Substitutions in a minibinder against a Pseudomonas DUF3775 protein

The target is a DUF3775 domain-containing protein from Pseudomonas.

Target sequence: MKHLTVEKAKQLADLAEERHAEYRKRHPGGIVGSGDLKALILERESLEATAFRDAVKNLSEEESRDAVALMYVGRGDYMEGDYSPSTVQETFDGHVKTFSKDSKAELTGILLSKTAVMHRYLDDGIKRVKPTLK

Starting binder sequence: QSLIEEFEKYRKSDDPEFKRRLYRESYPVQILRIAVKERFGKEIGPKEIKKRDERIQEALAFMSEEQLIALMKELDNS

A model of the two together, with the target as the first chain:
Amino acid sequence: MKHLTVEKAKQLADLAEERHAEYRKRHPGGIVGSGDLKALILERESLEATAFRDAVKNLSEEESRDAVALMYVGRGDYMEGDYSPSTVQETFDGHVKTFSKDSKAELTGILLSKTAVMHRYLDDGIKRVKPTLK
Amino acid sequence: QSLIEEFEKYRKSDDPEFKRRLYRESYPVQILRIAVKERFGKEIGPKEIKKRDERIQEALAFMSEEQLIALMKELDNS
């Protein structure tokens, strides 16, 4: 990771987790149908939702690209269970290259589309990338 | 025109370019995001729905695949 620090990635993961926990508290039955969805998008947002979205939007373009790549390392795409430092570094760099033509707006869209799972993917990605940063 | 037919067509495609695109774009969320913006935009107006684009995407991201499919069926029938 050349632009996003581990500290900033962890702060983002923690904000995502707090938002997820707040969502579960407010909507224990989830969203069922268009009526629930309409109500959700019209309601006053929680502080957790605003804090998370602002943290994502305040990332630079290059930080956002690193965050997307980090999430995919956390998901384990193309790794087949091999999390050695050399494989993690190659995979991370490959994801950065894959998203090299995406704009800040496109990268933000990818990040927000993963709101419900970002905390897990970032946490796992951080664990895997940390040995490569020495 | 049908959201369910569009989803099934994309899900079953053997086109390598489609598989690459589907992998990257979280396809069910994206087709529903467009449809929801169109339908709810008629009720609350284009400026207000545009301000909520991020909220729509985030809300859909919390829905299970079963809930997303059920929503597609609901919108197809309305």
């Amino acid at each position: 990771m050349k632009h996003l620090t581990v500290e900033k990635a962890k702060q983002l993961a923690d904000l995502a987790e707090e938002r997820h926990a707040e969502y579960r508290k407010r909507h224990p039955g989830g969203i069922v149908g268009s009526g629930d969805l309409k109500a959700l998008i019209l309601e006053r947002e929680s502080l957790e939702a605003t804090a998370f979205r602002d943290a994502v939007k305040n990332l630079s373009e290059e930080e956002s690209r690193d965050a997307v790549a980090l999430m995919y390392v956390g998901r384990g795409d193309y790794m087949e269970g091999d999390y050695s430092p050399s494989t993690v570094q190659e995979t991370f760099d490959g994801h950065v290259k894959t998203f090299s033509k995406d704009s800040k707006a496109e990268l933000t869209g990818i990040l927000l589309s993963k709101t419900a799972v970002m905390h897990r993917y970032l946490d796992d990605g951080i664990k895997r990338v940390k040995p490569t940063l020495k | 025109q049908s959201l369910i037919e569009e989803f099934e067509k994309y899900r079953k495609s053997d086109d390598p370019e489609f598989k690459r695109r589907l992998y990257r774009e979280s396809y069910p969320v994206q087709i529903l995001r467009i449809a929801v913006k169109e339908r709810f935009g008629k009720e609350i107006g284009p400026k207000e729905i545009k301000k909520r684009d991020e909220r729509i995407q985030e809300a859909l991201a919390f829905m299970s695949e079963e809930q997303l499919i059920a929503l597609m069926k609901e919108l197809d029938n309305s």

All structures and binding changes here are computed rather than measured, and reflect how a structure prediction model judges each variant's interface.

1. With the starting binder as the baseline, what happens if we change arginine 24 to glutamine and arginine 52 to histidine? Result: Predicted affinity falls. Binder Gln24 still lies against target Phe99 and gains contact with Tyr72, but the salt bridge to target Asp102 is gone. Binder His52 keeps the arginine's contacts with target Ile41 and Leu42. The lost charge pair is a plausible cause, though the substitutions are not tested separately.

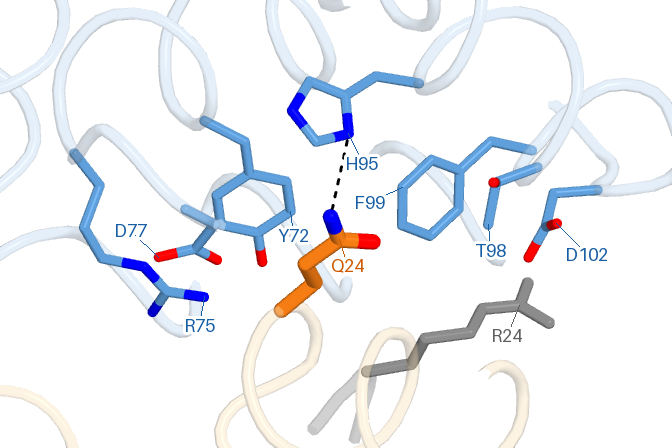
Arginine 24 to glutamine, with the old side chain gray, the new one orange, and target residues including Tyr72, Phe99 and Asp102 blue. Each close-up shows one of several predicted models, with close polar atoms joined by dashes; the discussion ignores those that don't recur across predictions.

2. What about arginine 52 to tyrosine, alanine 61 to threonine and glutamine 67 to valine? Result: Predicted binding is far weaker. The model cannot place this variant reliably, so only the old contacts can guide us. In the baseline, Arg52 and Gln67 hydrogen-bond to the target backbone at Ile41 and Ile31, and Ala61 rests on target Ser113. Any of the substitutions could be responsible.

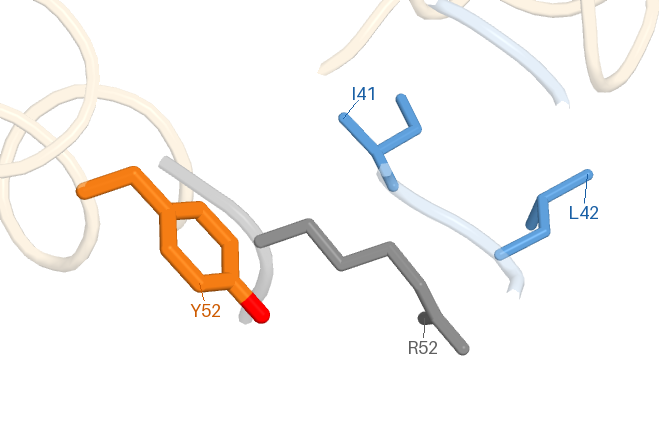
Arginine 52 to tyrosine near target Ile41 and Leu42, with the variant overlaid on the baseline pose.

3. How does the binder respond to glutamate 58 to tyrosine alone? Result: Predicted affinity falls sharply, and no trustworthy arrangement of the complex emerges. Glu58, on binder helix 4, forms salt bridges with target Arg19 and Arg53. A bulky, neutral ring cannot replace those, which suggests that this site needs a negative charge.

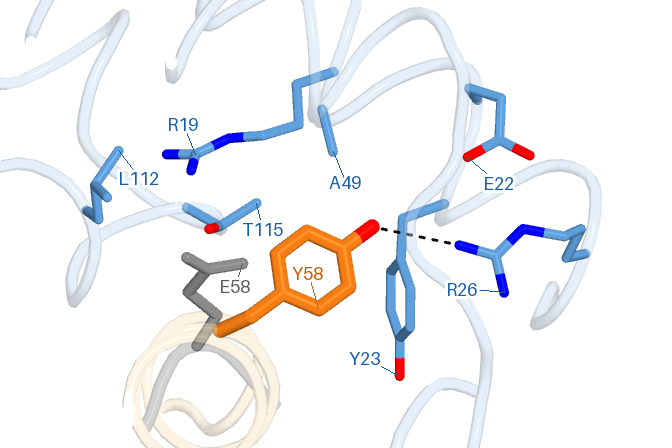
Glutamate 58 to tyrosine among target Arg19, Tyr23 and Leu112.

4. Suppose we combine glutamate 43 to lysine, glutamate 54 to aspartate and glutamine 67 to glutamate? Result: Predicted binding is much weaker, and the binder's placement is uncertain. Binder Lys43 puts a positive charge where glutamate paired with target Lys38, while the shorter Asp54 may not reach target Arg53 and Lys57. Both are reasonable suspects, but neither is isolated.

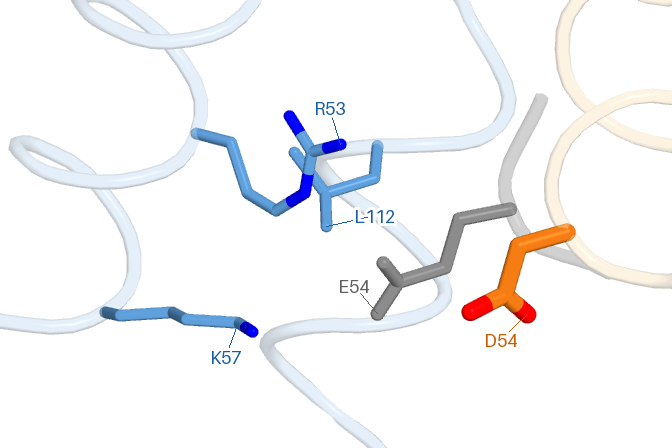
Glutamate 54 to aspartate beside target Arg53, Lys57 and Leu112.

5. What does phenylalanine 40 to leucine do on binder helix 3? Result: Predicted affinity is about the same, and the baseline stays. The ring lies across target Ser34, Leu37, Lys38 and Ile41, whereas leucine reaches only Lys38. A side chain with broad contacts can apparently matter less than its footprint suggests.

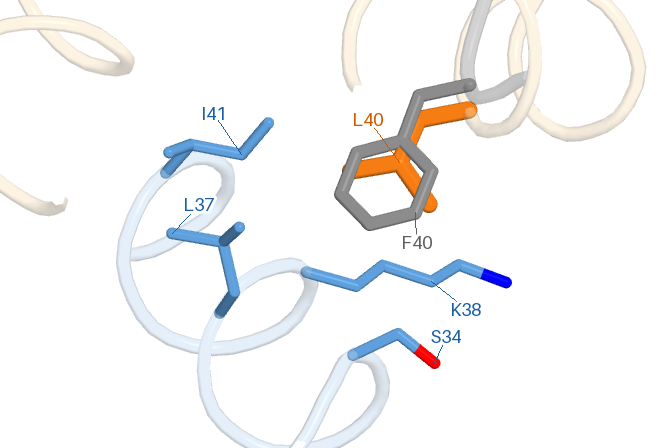
Phenylalanine 40 to leucine beside target Ser34, Leu37, Lys38 and Ile41.

6. What follows from glutamate 54 to aspartate with glutamine 57 to leucine? Result: Predicted affinity falls steeply. Binder position 54 gives up its salt bridges to target Arg53 and Lys57, position 57 leaves target Gly109 and Ser113, and neither finds a stable new partner. Asp54 also appears in variant 4, hinting that reach matters as well as charge, though Leu57 may share the blame.

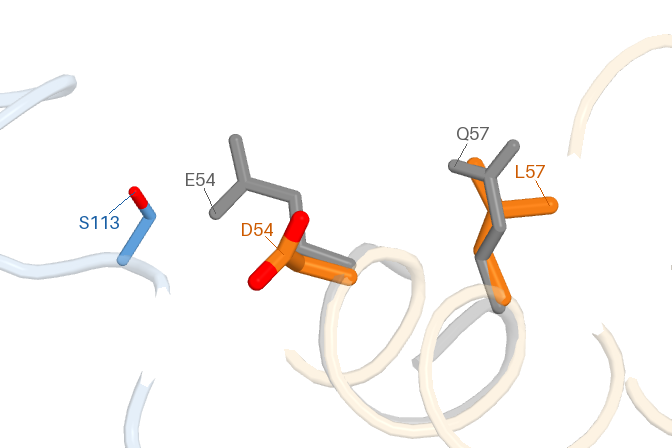
Glutamate 54 to aspartate and glutamine 57 to leucine near target Ser113, with the old binder overlaid on the new pose.

7. How do phenylalanine 40 to isoleucine, glutamate 43 to tyrosine and glutamate 54 to tryptophan fare together? Result: Predicted binding is weaker. Binder Ile40 and Tyr43 both touch target Lys38, and Trp54 spreads onto target Thr108 and Gly109. However, the glutamates' salt bridges to target Lys38, Arg53 and Lys57 disappear. The added aromatic surface seems not to make up for what is lost.

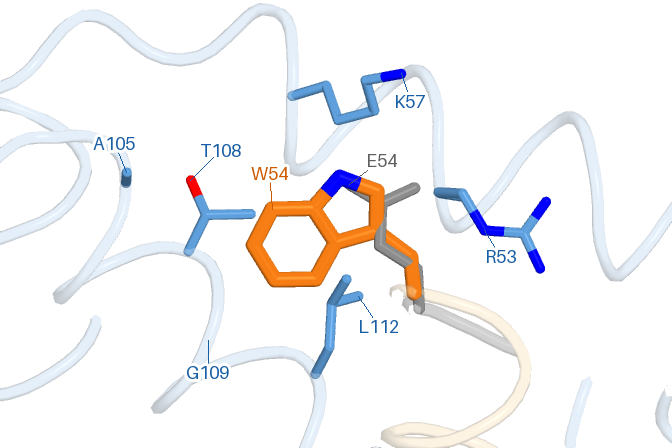
Glutamate 54 to tryptophan among target Arg53, Lys57, Thr108, Gly109 and Leu112.

8. What if we pair phenylalanine 40 to glutamate with arginine 55 to tyrosine? Result: There is a large fall in predicted affinity, with no dependable model of the complex. Binder Arg55 had paired with target Glu45 and hydrogen-bonded to the target backbone at Ile41 and Glu43, a network tyrosine is unlikely to reproduce. Binder Glu40 would also bring a charge near the target's nonpolar Leu37 and Ile41.

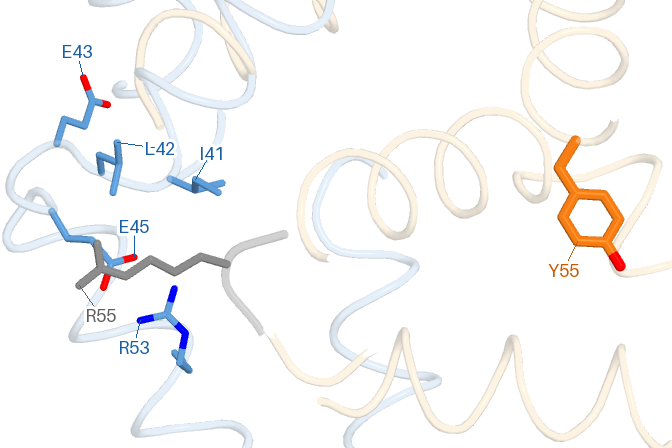
Arginine 55 to tyrosine near target Ile41, Glu43 and Glu45, with the variant overlaid on the baseline pose.

9. And valine 36 to leucine, glutamate 54 to methionine and methionine 63 to lysine? Result: Predicted binding is far weaker, and the new contacts cannot be read with confidence. Binder Met54 cannot form salt bridges, Lys63 puts a charge where methionine met target Ile31, and Leu36 adds bulk by target Leu37. Every variant replacing binder Glu54 has done poorly, although always alongside other substitutions.

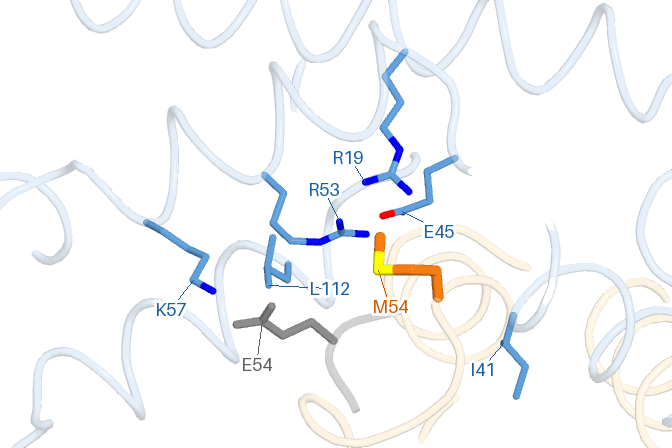
Glutamate 54 to methionine near target Arg53, Lys57 and Leu112, with the variant overlaid on the baseline pose.

10. What is the effect of serine 26 to asparagine, in a binder loop? Result: Predicted affinity rises, and this variant becomes the baseline. Serine hydrogen-bonded to target Lys114, whereas asparagine bonds to the backbone of target Ser113. The gain belongs to this substitution, perhaps because the longer amide side chain reaches a better-placed partner.

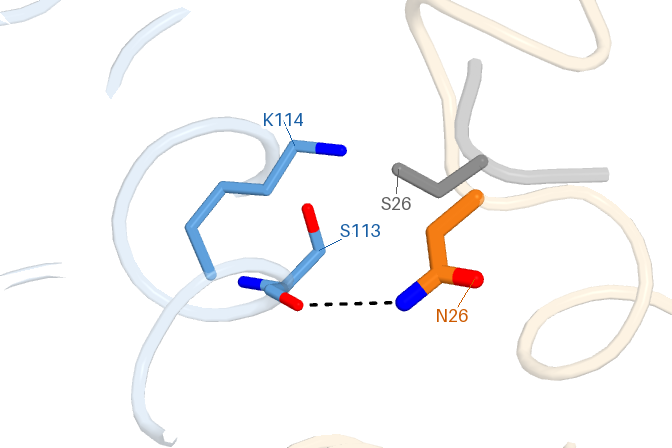
Serine 26 to asparagine beside target Ser113 and Lys114.

11. What would you expect from tyrosine 23 to arginine on binder helix 2? Result: Predicted binding is essentially unchanged, so the baseline keeps tyrosine. That residue hydrogen-bonds to target Arg75 and Lys114 and leans on Asp77. Arginine instead forms a salt bridge with target Asp77 but sits near the positive Arg75, so gains and losses may cancel.

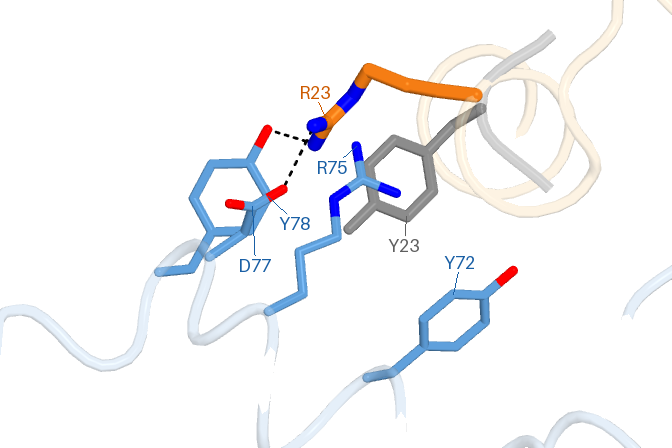
Tyrosine 23 to arginine among target Tyr72, Arg75, Asp77 and Tyr78.

12. What if tyrosine 23 to arginine comes with valine 29 to isoleucine and glutamine 57 to threonine? Result: Predicted binding is stronger, and all three enter the baseline. Binder Arg23 now pairs with target Asp102, and Ile29 reaches target Ser113 where valine had no lasting contact. Binder Thr57 loses a hydrogen bond to target Gly109 but lies against Leu112 and Ser113. Since Arg23 alone was neutral, the gain seems to need at least one of its companions.

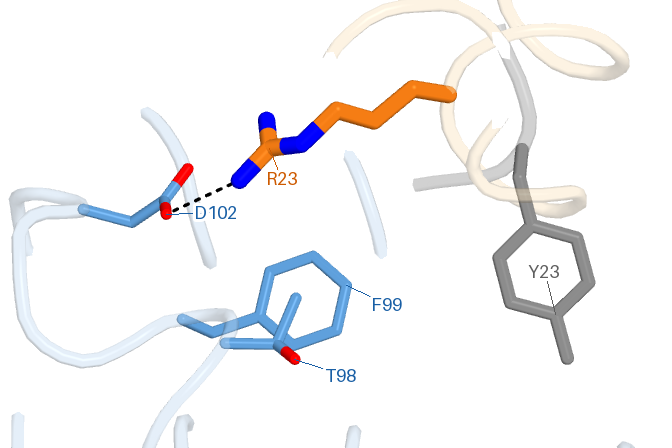
Tyrosine 23 to arginine near target Thr98, Phe99 and Asp102, with the old binder overlaid on the new pose.

13. Where do glutamate 25 to arginine and alanine 61 to serine take us? Result: Predicted affinity rises, and both are carried forward. Binder position 25 trades salt bridges with target Arg75 and Lys114 for one with Asp102, plus contact with Phe99. Binder Ser61 stays small while adding contact with target Thr115 and a hydrogen bond to the Ala116 backbone. Either substitution could supply the gain.

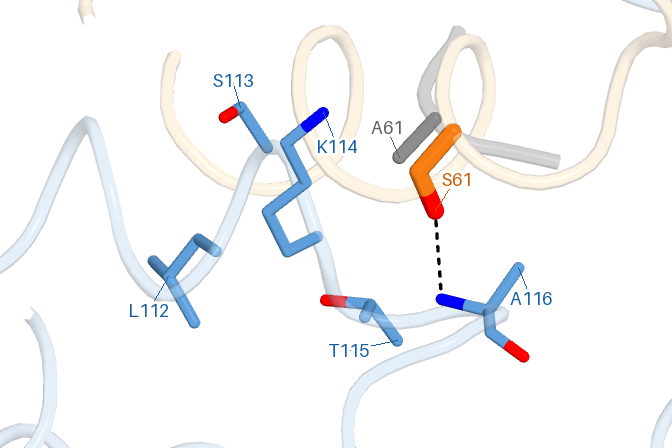
Alanine 61 to serine beside target Ser113, Thr115 and Ala116.

14. How about arginine 20 to phenylalanine, arginine 55 to asparagine and glutamate 74 to serine? Result: Predicted binding is much weaker. Binder Asn55 keeps only the hydrogen bond to the target Ile41 backbone, losing those to Leu40 and Glu43 and the salt bridge to Glu45. Binder Ser74 merely grazes target Ser34, to which glutamate hydrogen-bonded, and position 20 shifts from target Tyr78 to Thr98 and Phe99. The shortened polar side chains are the likeliest cause.

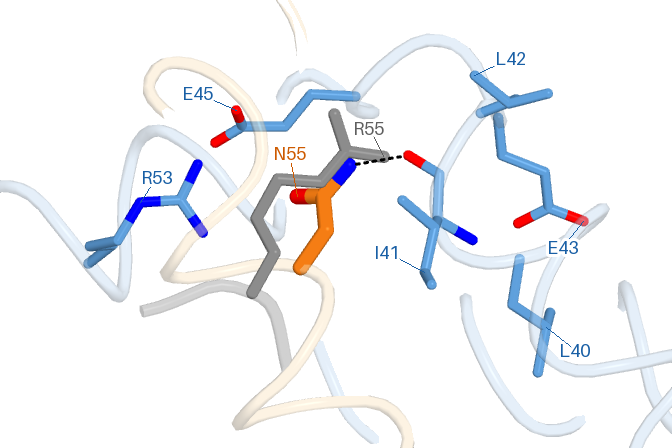
Arginine 55 to asparagine beside target Leu40, Ile41, Glu43 and Glu45.

15. What comes of arginine 39 to lysine with alanine 59 to asparagine? Result: Predicted affinity holds level, and neither is kept. Binder Lys39 only brushes target Ser34, and Asn59 sits on target Leu40 as alanine did. Elsewhere, a salt bridge gained between binder Glu54 and target Arg53 may offset contacts lost at target Leu37 and Leu40.

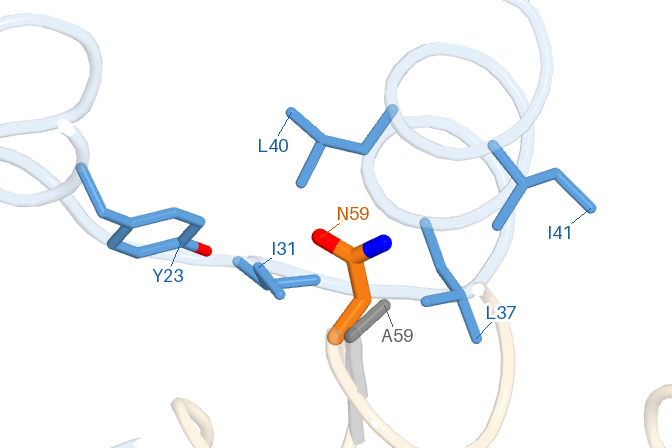
Alanine 59 to asparagine among target Tyr23, Leu37, Leu40 and Ile41.

16. What does arginine 25 to proline do by itself? Result: Predicted affinity falls. Proline loses the contact with target Phe99 and the salt bridge to Asp102, and neighbouring binder residues Arg24 and Asn26 lose hydrogen bonds too. Because proline lacks a backbone amide hydrogen and restricts the chain, it may also distort this end of helix 2.

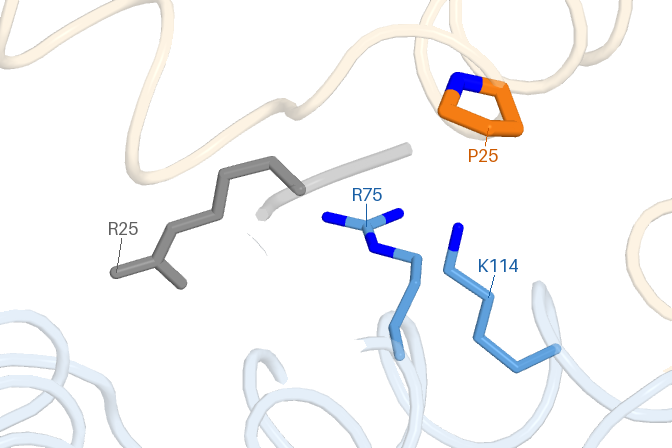
Arginine 25 to proline near target Arg75 and Lys114, with the old binder overlaid on the new pose.

17. Suppose we change phenylalanine 62 to tyrosine, leucine 71 to isoleucine and glutamate 74 to tyrosine? Result: Far weaker binding is predicted. Binder position 62 loses contact with target His20, and Tyr74 touches target Ser34 without glutamate's hydrogen bonds, although Ile71 adds contacts with target Gly33 and Leu37. Variant 14 also lost the bonds to Ser34, which casts suspicion on position 74 without proving the case.

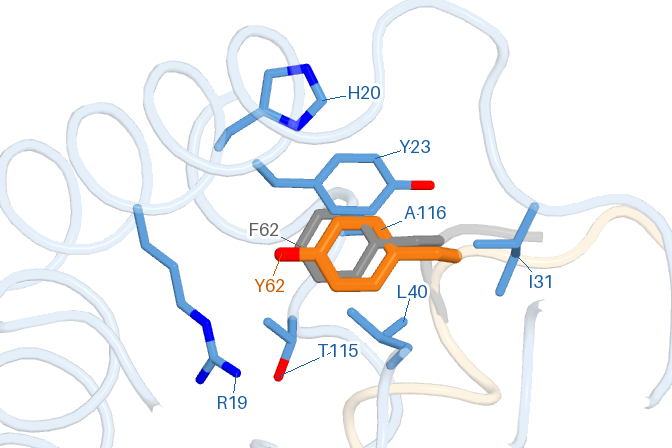
Phenylalanine 62 to tyrosine among target His20, Tyr23, Thr115 and Ala116.

18. What about glutamate 6 to arginine together with arginine 39 to lysine? Result: Predicted binding is stronger, and the pair joins the baseline. Binder position 6 has no consistent target contact before or after, Lys39 just skims target Ser34, and binder Arg52 adds packing against target Ile41. These modest changes do not really explain the gain.

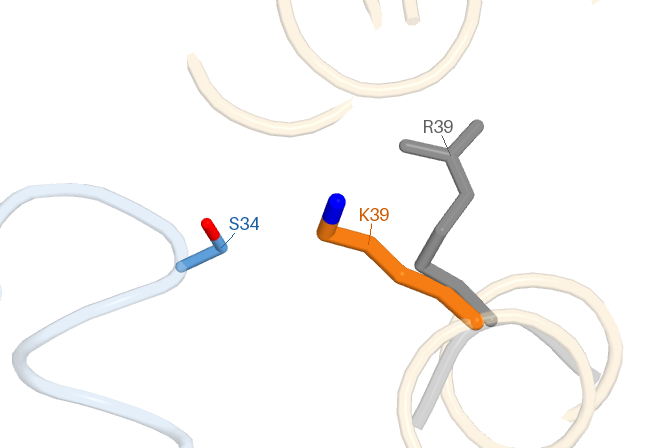
Arginine 39 to lysine near target Ser34.

19. How do arginine 52 to tyrosine, threonine 57 to isoleucine and alanine 59 to asparagine compare with the baseline? Result: Predicted affinity hardly moves, and the baseline stands. Binder Tyr52 and Ile57 preserve the earlier packing. Position 52 loses its hydrogen bond to the target Ile41 backbone, while binder Asn59 gains one to target Tyr23, possibly in compensation. Tyr52 is tolerated here, so it may not have caused the fall in variant 2.

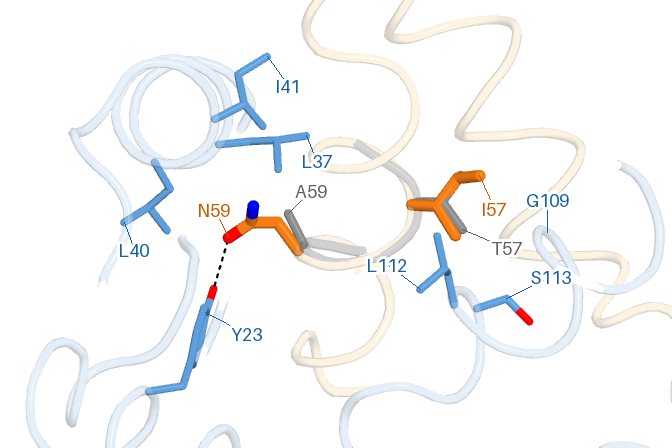
Alanine 59 to asparagine and threonine 57 to isoleucine near target Tyr23, Ile41, Leu112 and Ser113.

The best design overall is variant 18, with far stronger predicted binding than the start. It carries the new residues Arg6, Arg23, Arg25, Asn26, Ile29, Lys39, Thr57 and Ser61.

Final binder sequence: QSLIERFEKYRKSDDPEFKRRLRRRNYPIQILRIAVKEKFGKEIGPKEIKKRDERITEALSFMSEEQLIALMKELDNS

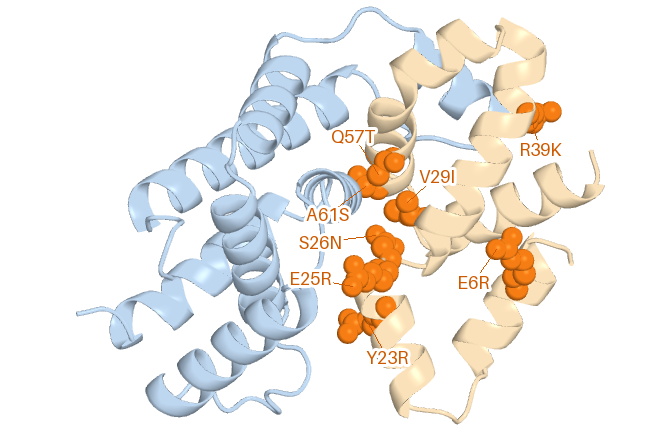
The whole final complex, with the target pale blue, the binder pale orange, and side chains that differ from the start as orange spheres.

What, then, does this target want? The predictions favor long, charged side chains on binder helix 4: Glu58 facing target Arg19 and Arg53, Glu54 facing target Lys57, and Arg55 engaging target Glu45 and the nearby backbone. The evidence is most direct for Glu58, the only one of these replaced alone. Around target Ser113 to Ala116, they favor compact polar residues that can bond to the backbone, namely binder Asn26 and, less certainly, Ser61, with Thr57 packed alongside. On binder helix 2, they favor arginines at 24 and 25, near target Phe99 and Asp102.

The favored design also keeps nonpolar side chains at binder positions 36, 44, 56, 60 and 63 against target Ile31, Leu37, Ile41 and Leu42. It retains Phe62 against target His20 and Tyr23, Glu43 paired with target Lys38, and Glu74 bonded to target Ser34. Binder positions 40, 52, 57 and 59 accept some variation. The predictions argue against proline at 25 and tyrosine at 58 and, on the evidence of combined substitutions, against shortening or neutralizing the charged side chains at 54, 55 and 74.